Tuning a minibinder against a GNAT family acetyltransferase

The target, a GNAT family acetyltransferase from Bacteroidota or possibly one domain of it: MIKKLTHQNRTTSEDIRAVFQISYAVEAELLQATDFPPLKRPLEAFTNSDNQFFGYYMKDELAAVMEIDKKTASVHIQSLVVQPKYFRKGIGRKLVAHAFEQYQTPLFTVETGLANEPATQLYLQMGFSKVLEYDTEYGIRKVRFEKVCSD

The starting design, a minibinder of 65 residues: NVFDFEAEFENEEDRREFERLVAQLQAAYMRLQEMEARGEEGTAEYARLEDYFYSLARQILRFLL

The two are predicted to dock like this:
Amino acid sequence: MIKKLTHQNRTTSEDIRAVFQISYAVEAELLQATDFPPLKRPLEAFTNSDNQFFGYYMKDELAAVMEIDKKTASVHIQSLVVQPKYFRKGIGRKLVAHAFEQYQTPLFTVETGLANEPATQLYLQMGFSKVLEYDTEYGIRKVRFEKVCSD
Amino acid sequence: NVFDFEAEFENEEDRREFERLVAQLQAAYMRLQEMEARGEEGTAEYARLEDYFYSLARQILRFLL
């Protein structure tokens, strides 16, 4: 079950952050990152965010979160995180599909670490195309994906 | 962002070990949060628990690859 989250509520922000921290800890190991900015995001940066948050629930448990930065001419998937307990269940794909259903935009964008092969394969399978790579200040090479929409 | 394809574990023993590691990771996260609420980030115990937390993440990663 996918819900739009009321992330301004402190308890909701705490639940979101827990999913982010646990999920990004595994990604940090995959990328061999020692200074990984997503793990440094304080609670207030969730509570006060102008982004939209969607949660995938397994019964009463928040299994995954998608964070959307809606821009004038595009929709950016800022974060897509799944709790390790719920890996291997296609939840990330379902959240990306939900973004396509919820937004009418000429362009969807997303970025991930180049070494995050599960994520890069997901975005390719969902109709994104790789458009560029770049090195970050914290030693990780990232890849940007775009999906152009005719309407 | 770490995602999986829908794939079965090679055997039941591996599935149980993966689930046990994930439960330990979640418990370690909660213990870290409790210590942070008490201002204990600077302690040797916190550092050891943080190292343990990331060691669990590394072990879980091996099941994903």

The site included a target helix bearing Ile22, Ala25, Val26, Glu29 and Leu30, a target loop running from Gln83 to Gly90, and a patch around target Ala119 and Leu122. The binder laid two helices against the target's helix and loop, while its own N-terminal loop reached toward the patch. Every structure and outcome described here was computed, and none was tested in the laboratory.

Each trial was compared with the reference, meaning the best design up to that point. Mutations were always in the binder, and residues belong to the binder unless marked as the target's.

Trial 1. The first mutation was Asp4 to Glu, in the N-terminal loop, where the aspartate had hydrogen-bonded to the backbone of target Arg88. The change was predicted to be neutral, so the starting design remained the reference. Glu4 found no lasting partner, and Val2 lost contact with target Phe87. Neither interaction seemed essential in this pose.

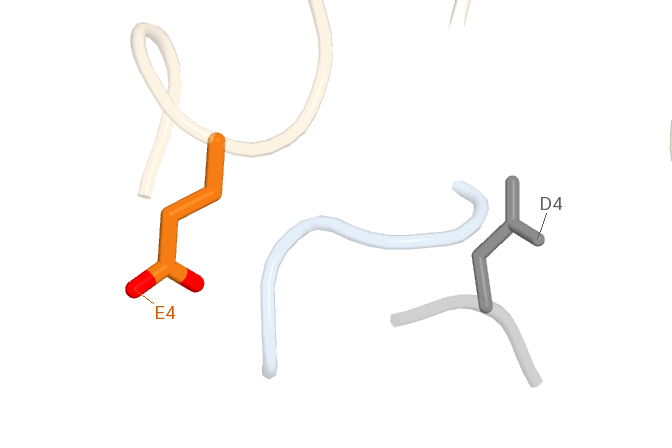
Asp4 to Glu, with the old binder laid onto the new pose, the old side chain gray and the new one orange; target residues, blue in close-ups, are too distant to appear here. Each close-up shows one of several predicted models, with close polar atoms joined by dashes; a bond that most other predictions lack is treated as absent in the text.

Trial 2. Ala57 to Tyr and Leu61 to Phe were made together in the second helix. Ala57 had rested against target Ala25 and Val26, and Leu61 against target Val26, Glu29 and Leu30. The pair was predicted to be strongly deleterious and was discarded. The binder could no longer be placed reliably. Aromatic rings may have been too bulky where the helices met, although neither mutation could be blamed alone.

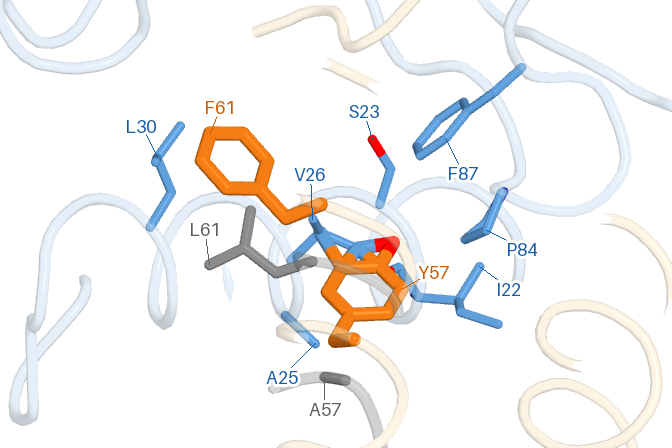
Ala57 to Tyr and Leu61 to Phe, with target residues including Ala25, Val26 and Leu30.

Trial 3. Gln26 to His, in the first helix, was paired with Leu65 to Gln at the C terminus. Gln26 had hydrogen-bonded to target Gln83, and Leu65 had touched target Leu30. The prediction was neutral, and the reference stood. His26 lay against target Ile22, Gln83 and Lys85 and hydrogen-bonded to that lysine's backbone, whereas Gln65 only grazed target Leu30. Gains at one position may have offset losses at the other.

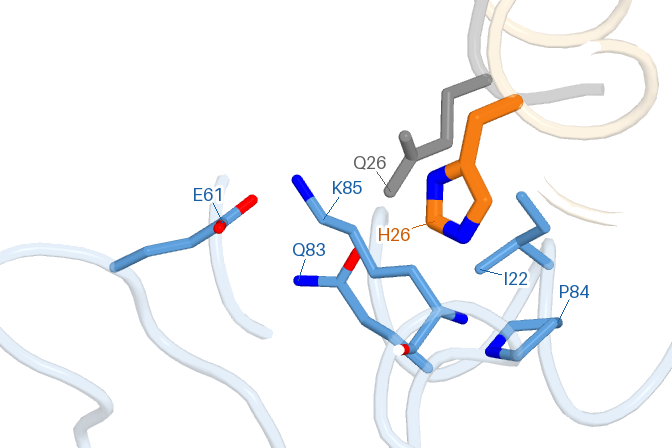
Gln26 to His, with target Ile22, Glu61, Gln83, Pro84 and Lys85.

Trial 4. Val2 to Gly came with Phe53 to Ile. Val2, in the N-terminal loop, had contacted target Val26, Glu27 and Phe87, while Phe53, in the second helix, had covered target Ala25. These mutations were predicted to be deleterious and were not kept. The pose was too uncertain for contacts to be read. Glycine removes a hydrophobic side chain and loosens the backbone, which could have unsettled the loop, but losing the ring at position 53 could also have mattered.

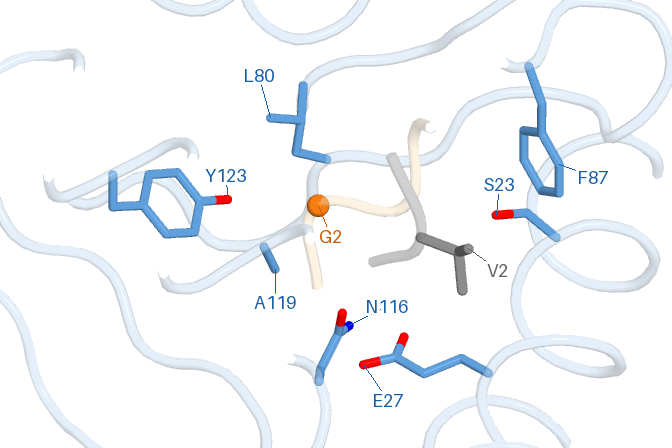
Val2 to Gly, with the variant laid onto the earlier pose near target Glu27, Leu80 and Phe87.

Trial 5. Phe3 to Trp was combined with Phe53 to Ile. The loop residue Phe3 had sat among target Leu80, Ala119 and Leu122, and Phe53 on target Ala25. Predicted to be deleterious, the variant was dropped. Trp3 lay against target Leu30 and Pro118 instead, and Ile53 scarcely reached target Ala25. Either the relocated ring or the thinner packing at position 53 might have been responsible, and a new salt bridge from Glu36 to target Arg17 did not compensate.

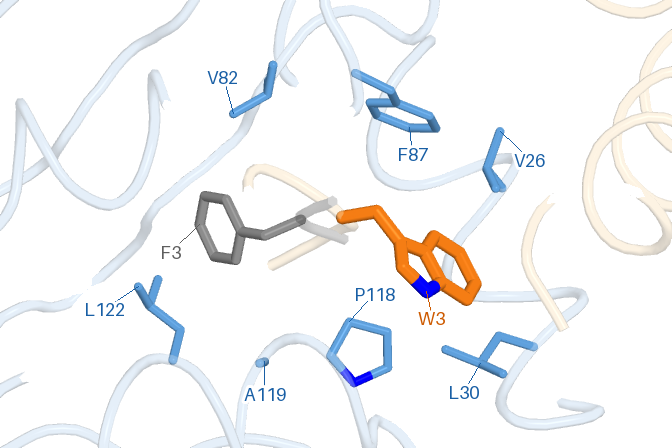
Phe3 to Trp, with target residues including Leu30, Pro118, Ala119 and Leu122.

Trial 6. Phe53 to Tyr and Ala57 to Gln altered neighbouring turns of the second helix. Both old residues had touched target Ala25, and Ala57 also met target Val26. The combination was predicted to be deleterious, leaving the reference unchanged. Tyr53 made only marginal contact with target Ala25, while Gln57 hydrogen-bonded to that residue's backbone and leaned on target Glu29. Leu25 also lost target Ile22. A longer side chain at position 57 may have disturbed the fit of the helices despite its hydrogen bond.

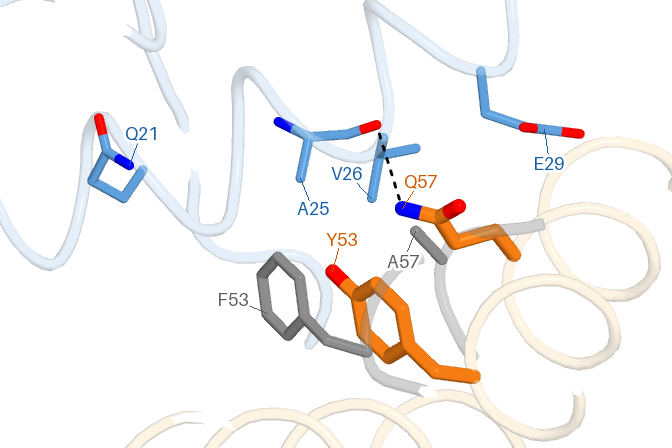
Ala57 to Gln and Phe53 to Tyr, with target Gln21, Ala25, Val26 and Glu29.

Trial 7. Val22 to Thr changed a residue of the first helix that had lain against target Pro84 and Lys85. The mutation was predicted to be beneficial, and this design became the reference. Thr22 kept the same partners, while nearby Gln26 moved its hydrogen bond from target Gln83 to target Glu61. Threonine has valine's branched shape with a hydroxyl in place of a methyl group, which may have suited this partly polar edge of the site.

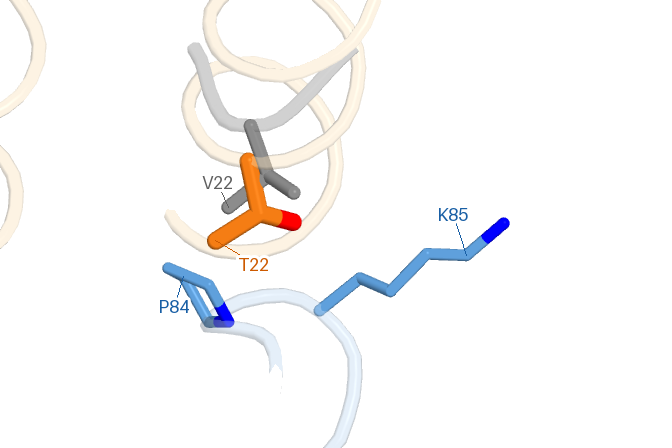
Val22 to Thr, with target Pro84 and Lys85.

Trial 8. Glu6 to Gln removed the charge from a loop residue that had rested against target Lys89. Its effect was predicted to be neutral, and Glu6 was retained. Gln6 merely brushed target Arg88. An acid beside a lysine can look important, but this result suggested that the charge contributed little.

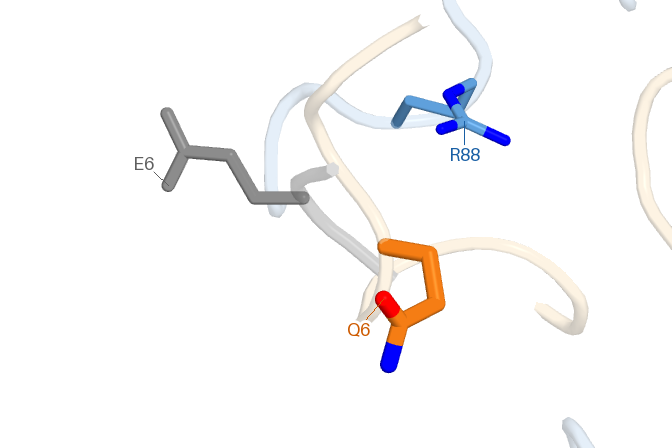
Glu6 to Gln near target Arg88, with the old binder laid onto the new pose.

Trial 9. Asp4 to Thr was tried with Ala57 to Phe. In the current reference, Asp4 had touched target Gly90 and Gly92 and hydrogen-bonded to the backbone of target Gly92 and Arg93. Ala57 still faced target Ala25 and Val26. The result was predicted to be strongly deleterious, and neither mutation was carried forward. No dependable pose emerged. As in trials 2 and 6, crowding at position 57 was a plausible cause, though a second mutation was present each time.

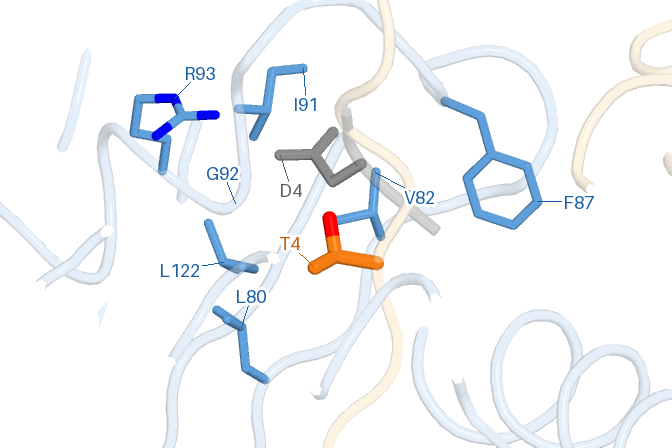
Asp4 to Thr, with target residues including Ile91, Gly92 and Arg93.

Trial 10. Gln26 to Leu accompanied Phe53 to Ile. Gln26 had hydrogen-bonded to target Glu61, and Phe53 had contacted target Ala25. The pair was predicted to be deleterious and was set aside. Leu26, whose side chain cannot form hydrogen bonds, only skimmed target Ile22 and Gln83. Ile53 hardly met target Ala25, and Tyr54 lost target Ala25 and Leu39. All three variants containing Ile53 had fared worse, which cast suspicion on it without isolating its effect.

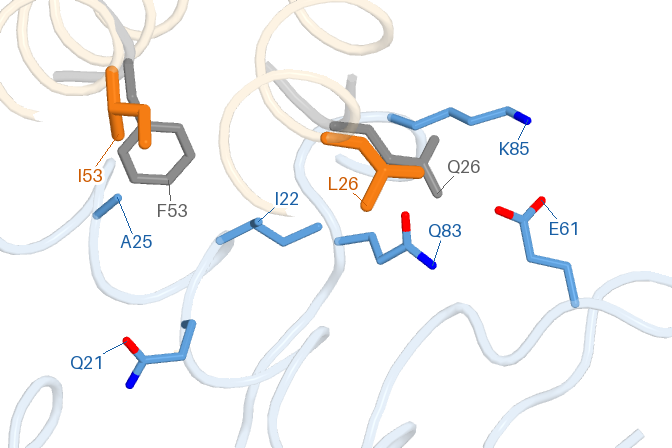
Gln26 to Leu and Phe53 to Ile, with target residues including Ile22, Ala25, Glu61 and Gln83.

Trial 11. Phe3 to Tyr was made with Leu61 to Val. In this reference Phe3 lay among target Val26, Leu30, Phe87 and Pro118, and Leu61 against target Val26, Glu29 and Leu30. Together the mutations were predicted to be beneficial, and both joined Thr22 in the reference. Tyr3 contacted target Leu30, Phe87, Asn116 and Pro118. Val61 kept target Glu29 and Leu30, while Ile60 took over the contact with target Val26. The smaller valine may have let the helix settle differently, but the credit could not be divided between the mutations.

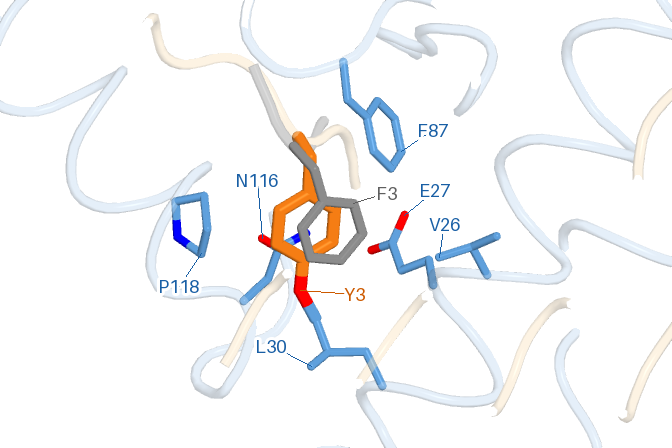
Phe3 to Tyr, with target residues including Leu30, Phe87, Asn116 and Pro118.

Trial 12. Val2 to Arg and Leu25 to Lys introduced positive charges in the loop and first helix. Val2 had by now come to lie on target Leu80 and Val81, and Leu25 on target Ile22 and Pro84. The prediction was strongly deleterious, so the reference stood. No trustworthy placement was found. Putting long, charged side chains against hydrophobic surfaces was probably costly at one or both positions.

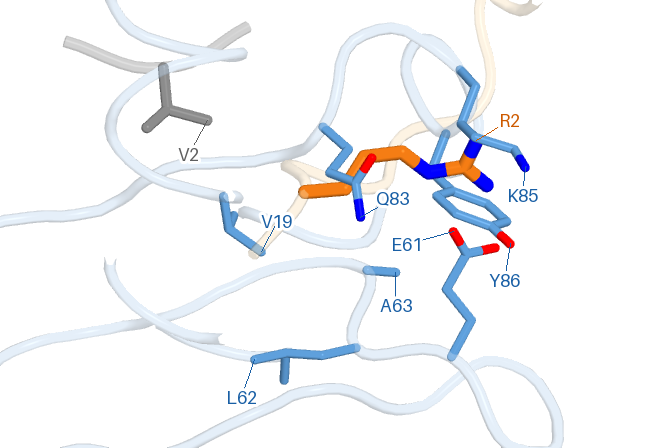
Val2 to Arg, with the variant laid onto the earlier pose and target residues including Glu61, Gln83 and Tyr86.

Trial 13. Thr22 to Asn and Leu25 to Gly both fell in the first helix. Thr22 had touched target Pro84 and Lys85, and Leu25 had bridged target Ile22 and Pro84. This variant was predicted to be strongly deleterious and was discarded. Asn22 preserved the old contacts and added a hydrogen bond to the backbone of target Lys85, but Gly25 had no stable contact. The glycine was the likelier cause, since it removed hydrophobic packing and tends to destabilize helices.

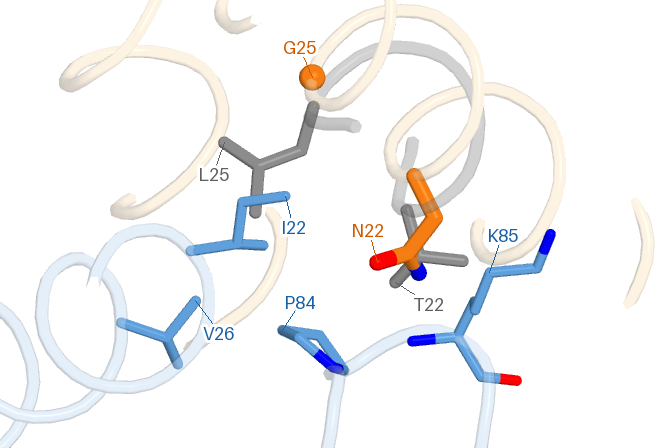
Thr22 to Asn and Leu25 to Gly, with target Ile22, Val26, Pro84 and Lys85.

Trial 14. Tyr3 to Phe was coupled with Phe5 to Tyr in the N-terminal loop. Tyr3 had contacted target Leu30, Phe87, Asn116 and Pro118. Phe5 had touched target Pro118 and shared a backbone hydrogen bond with target Arg88. The exchange was predicted to be neutral and was not adopted. Phe3 kept the tyrosine's partners and added target Glu27, while Tyr5 stayed on target Pro118 without the backbone bond. The ring at position 3 seemed to matter more than its hydroxyl.

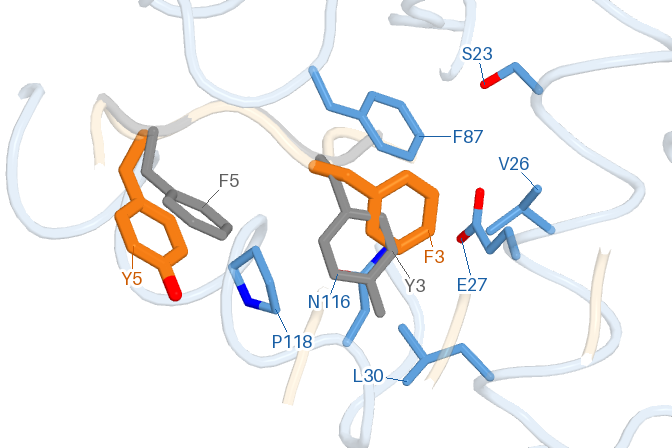
Tyr3 to Phe and Phe5 to Tyr, with target residues including Glu27, Leu30, Phe87 and Pro118.

Trial 15. Asp4 to Gly was paired with Tyr54 to Phe. Asp4 had lain along target Gly90, Ile91 and Gly92, hydrogen-bonding to their backbone, and Tyr54, in the second helix, had touched target Ala25. The mutations were predicted to be beneficial, and both entered the reference. Gly4 bonded backbone to backbone with target Gly90, and Phe54 reached target Leu39 as well as Ala25. Tyr3 shifted to lie among target Val82, Pro118 and Ala119, its backbone bonding to that of target Gly92 and Arg93. Glycine's flexibility may have helped the loops pair, and phenylalanine may have better suited its nonpolar neighbours, but neither was tested alone.

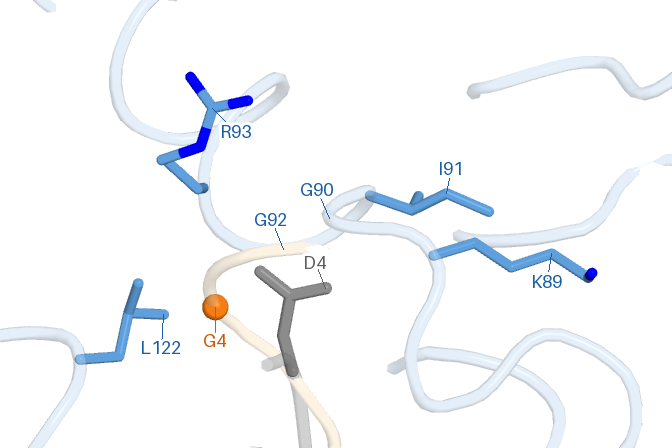
Asp4 to Gly, with target residues including Gly90, Ile91, Gly92 and Arg93.

Trial 16. Tyr3 to Phe was tried with Phe5 to Asn. Tyr3 had held the position just described, and Phe5 had rested on target Arg93 and Gln125. The outcome was predicted to be neutral, and the reference was kept. Phe3 contacted target Leu80, Val82, Pro118, Ala119 and Leu122 and retained the backbone bond to target Gly92. Asn5 hydrogen-bonded to target Gln125, suggesting that a polar contact could stand in for ring packing there.

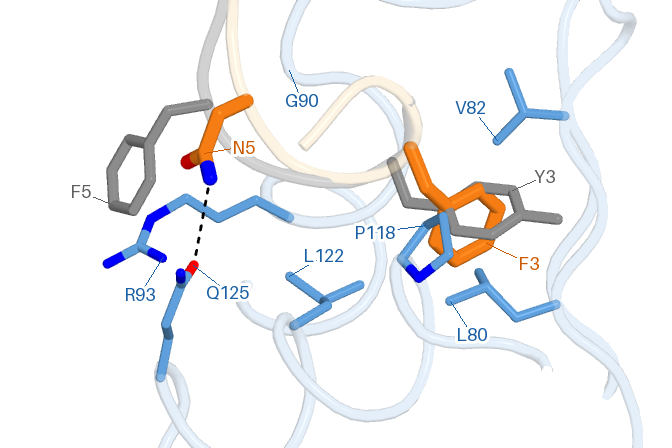
Tyr3 to Phe and Phe5 to Asn, with target residues including Val82, Pro118, Leu122 and Gln125.

The best design was the one from trial 15: NVYGFEAEFENEEDRREFERLTAQLQAAYMRLQEMEARGEEGTAEYARLEDYFFSLARQIVRFLL

It carried Phe3 to Tyr, Asp4 to Gly, Val22 to Thr, Tyr54 to Phe and Leu61 to Val. Together these were predicted to be strongly beneficial relative to the start, and the interface was modelled with confidence.

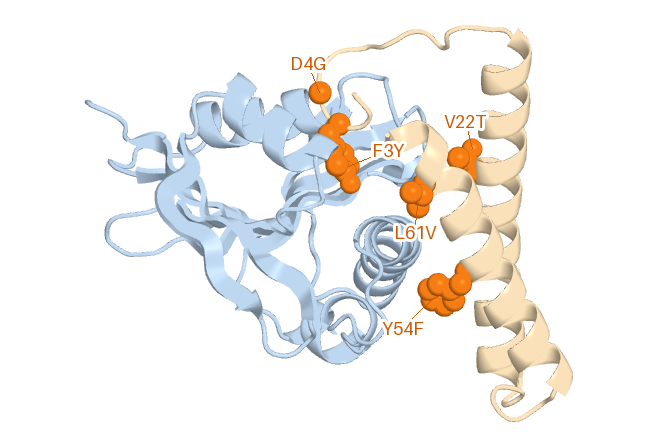
The final complex, with the target pale blue, the binder pale orange and the side chains that differ from the start as orange spheres.

Along the target helix, the predictions favored close, largely hydrophobic packing: phenylalanines at positions 53 and 54, a small alanine at 57 and a modest aliphatic residue at 61. Tyr29 also packed there, and Arg58 formed a salt bridge with target Glu29, but neither was varied. Near target Pro84 and Lys85, the favored arrangement was threonine at 22, hydrophobic leucine at 25 and a side chain able to hydrogen-bond at 26.

In the N-terminal loop, the predictions favored valine at 2, phenylalanine or tyrosine at 3, and a backbone able to pair with the target between Arg88 and Arg93, as it did with glycine at 4. Positions 5, 6 and 65 appeared more tolerant. The changes to avoid, all inferred from paired mutations, were bulk at 57, isoleucine at 53, tryptophan at 3, leucine at 26, and glycine or a positive charge at 2 or 25.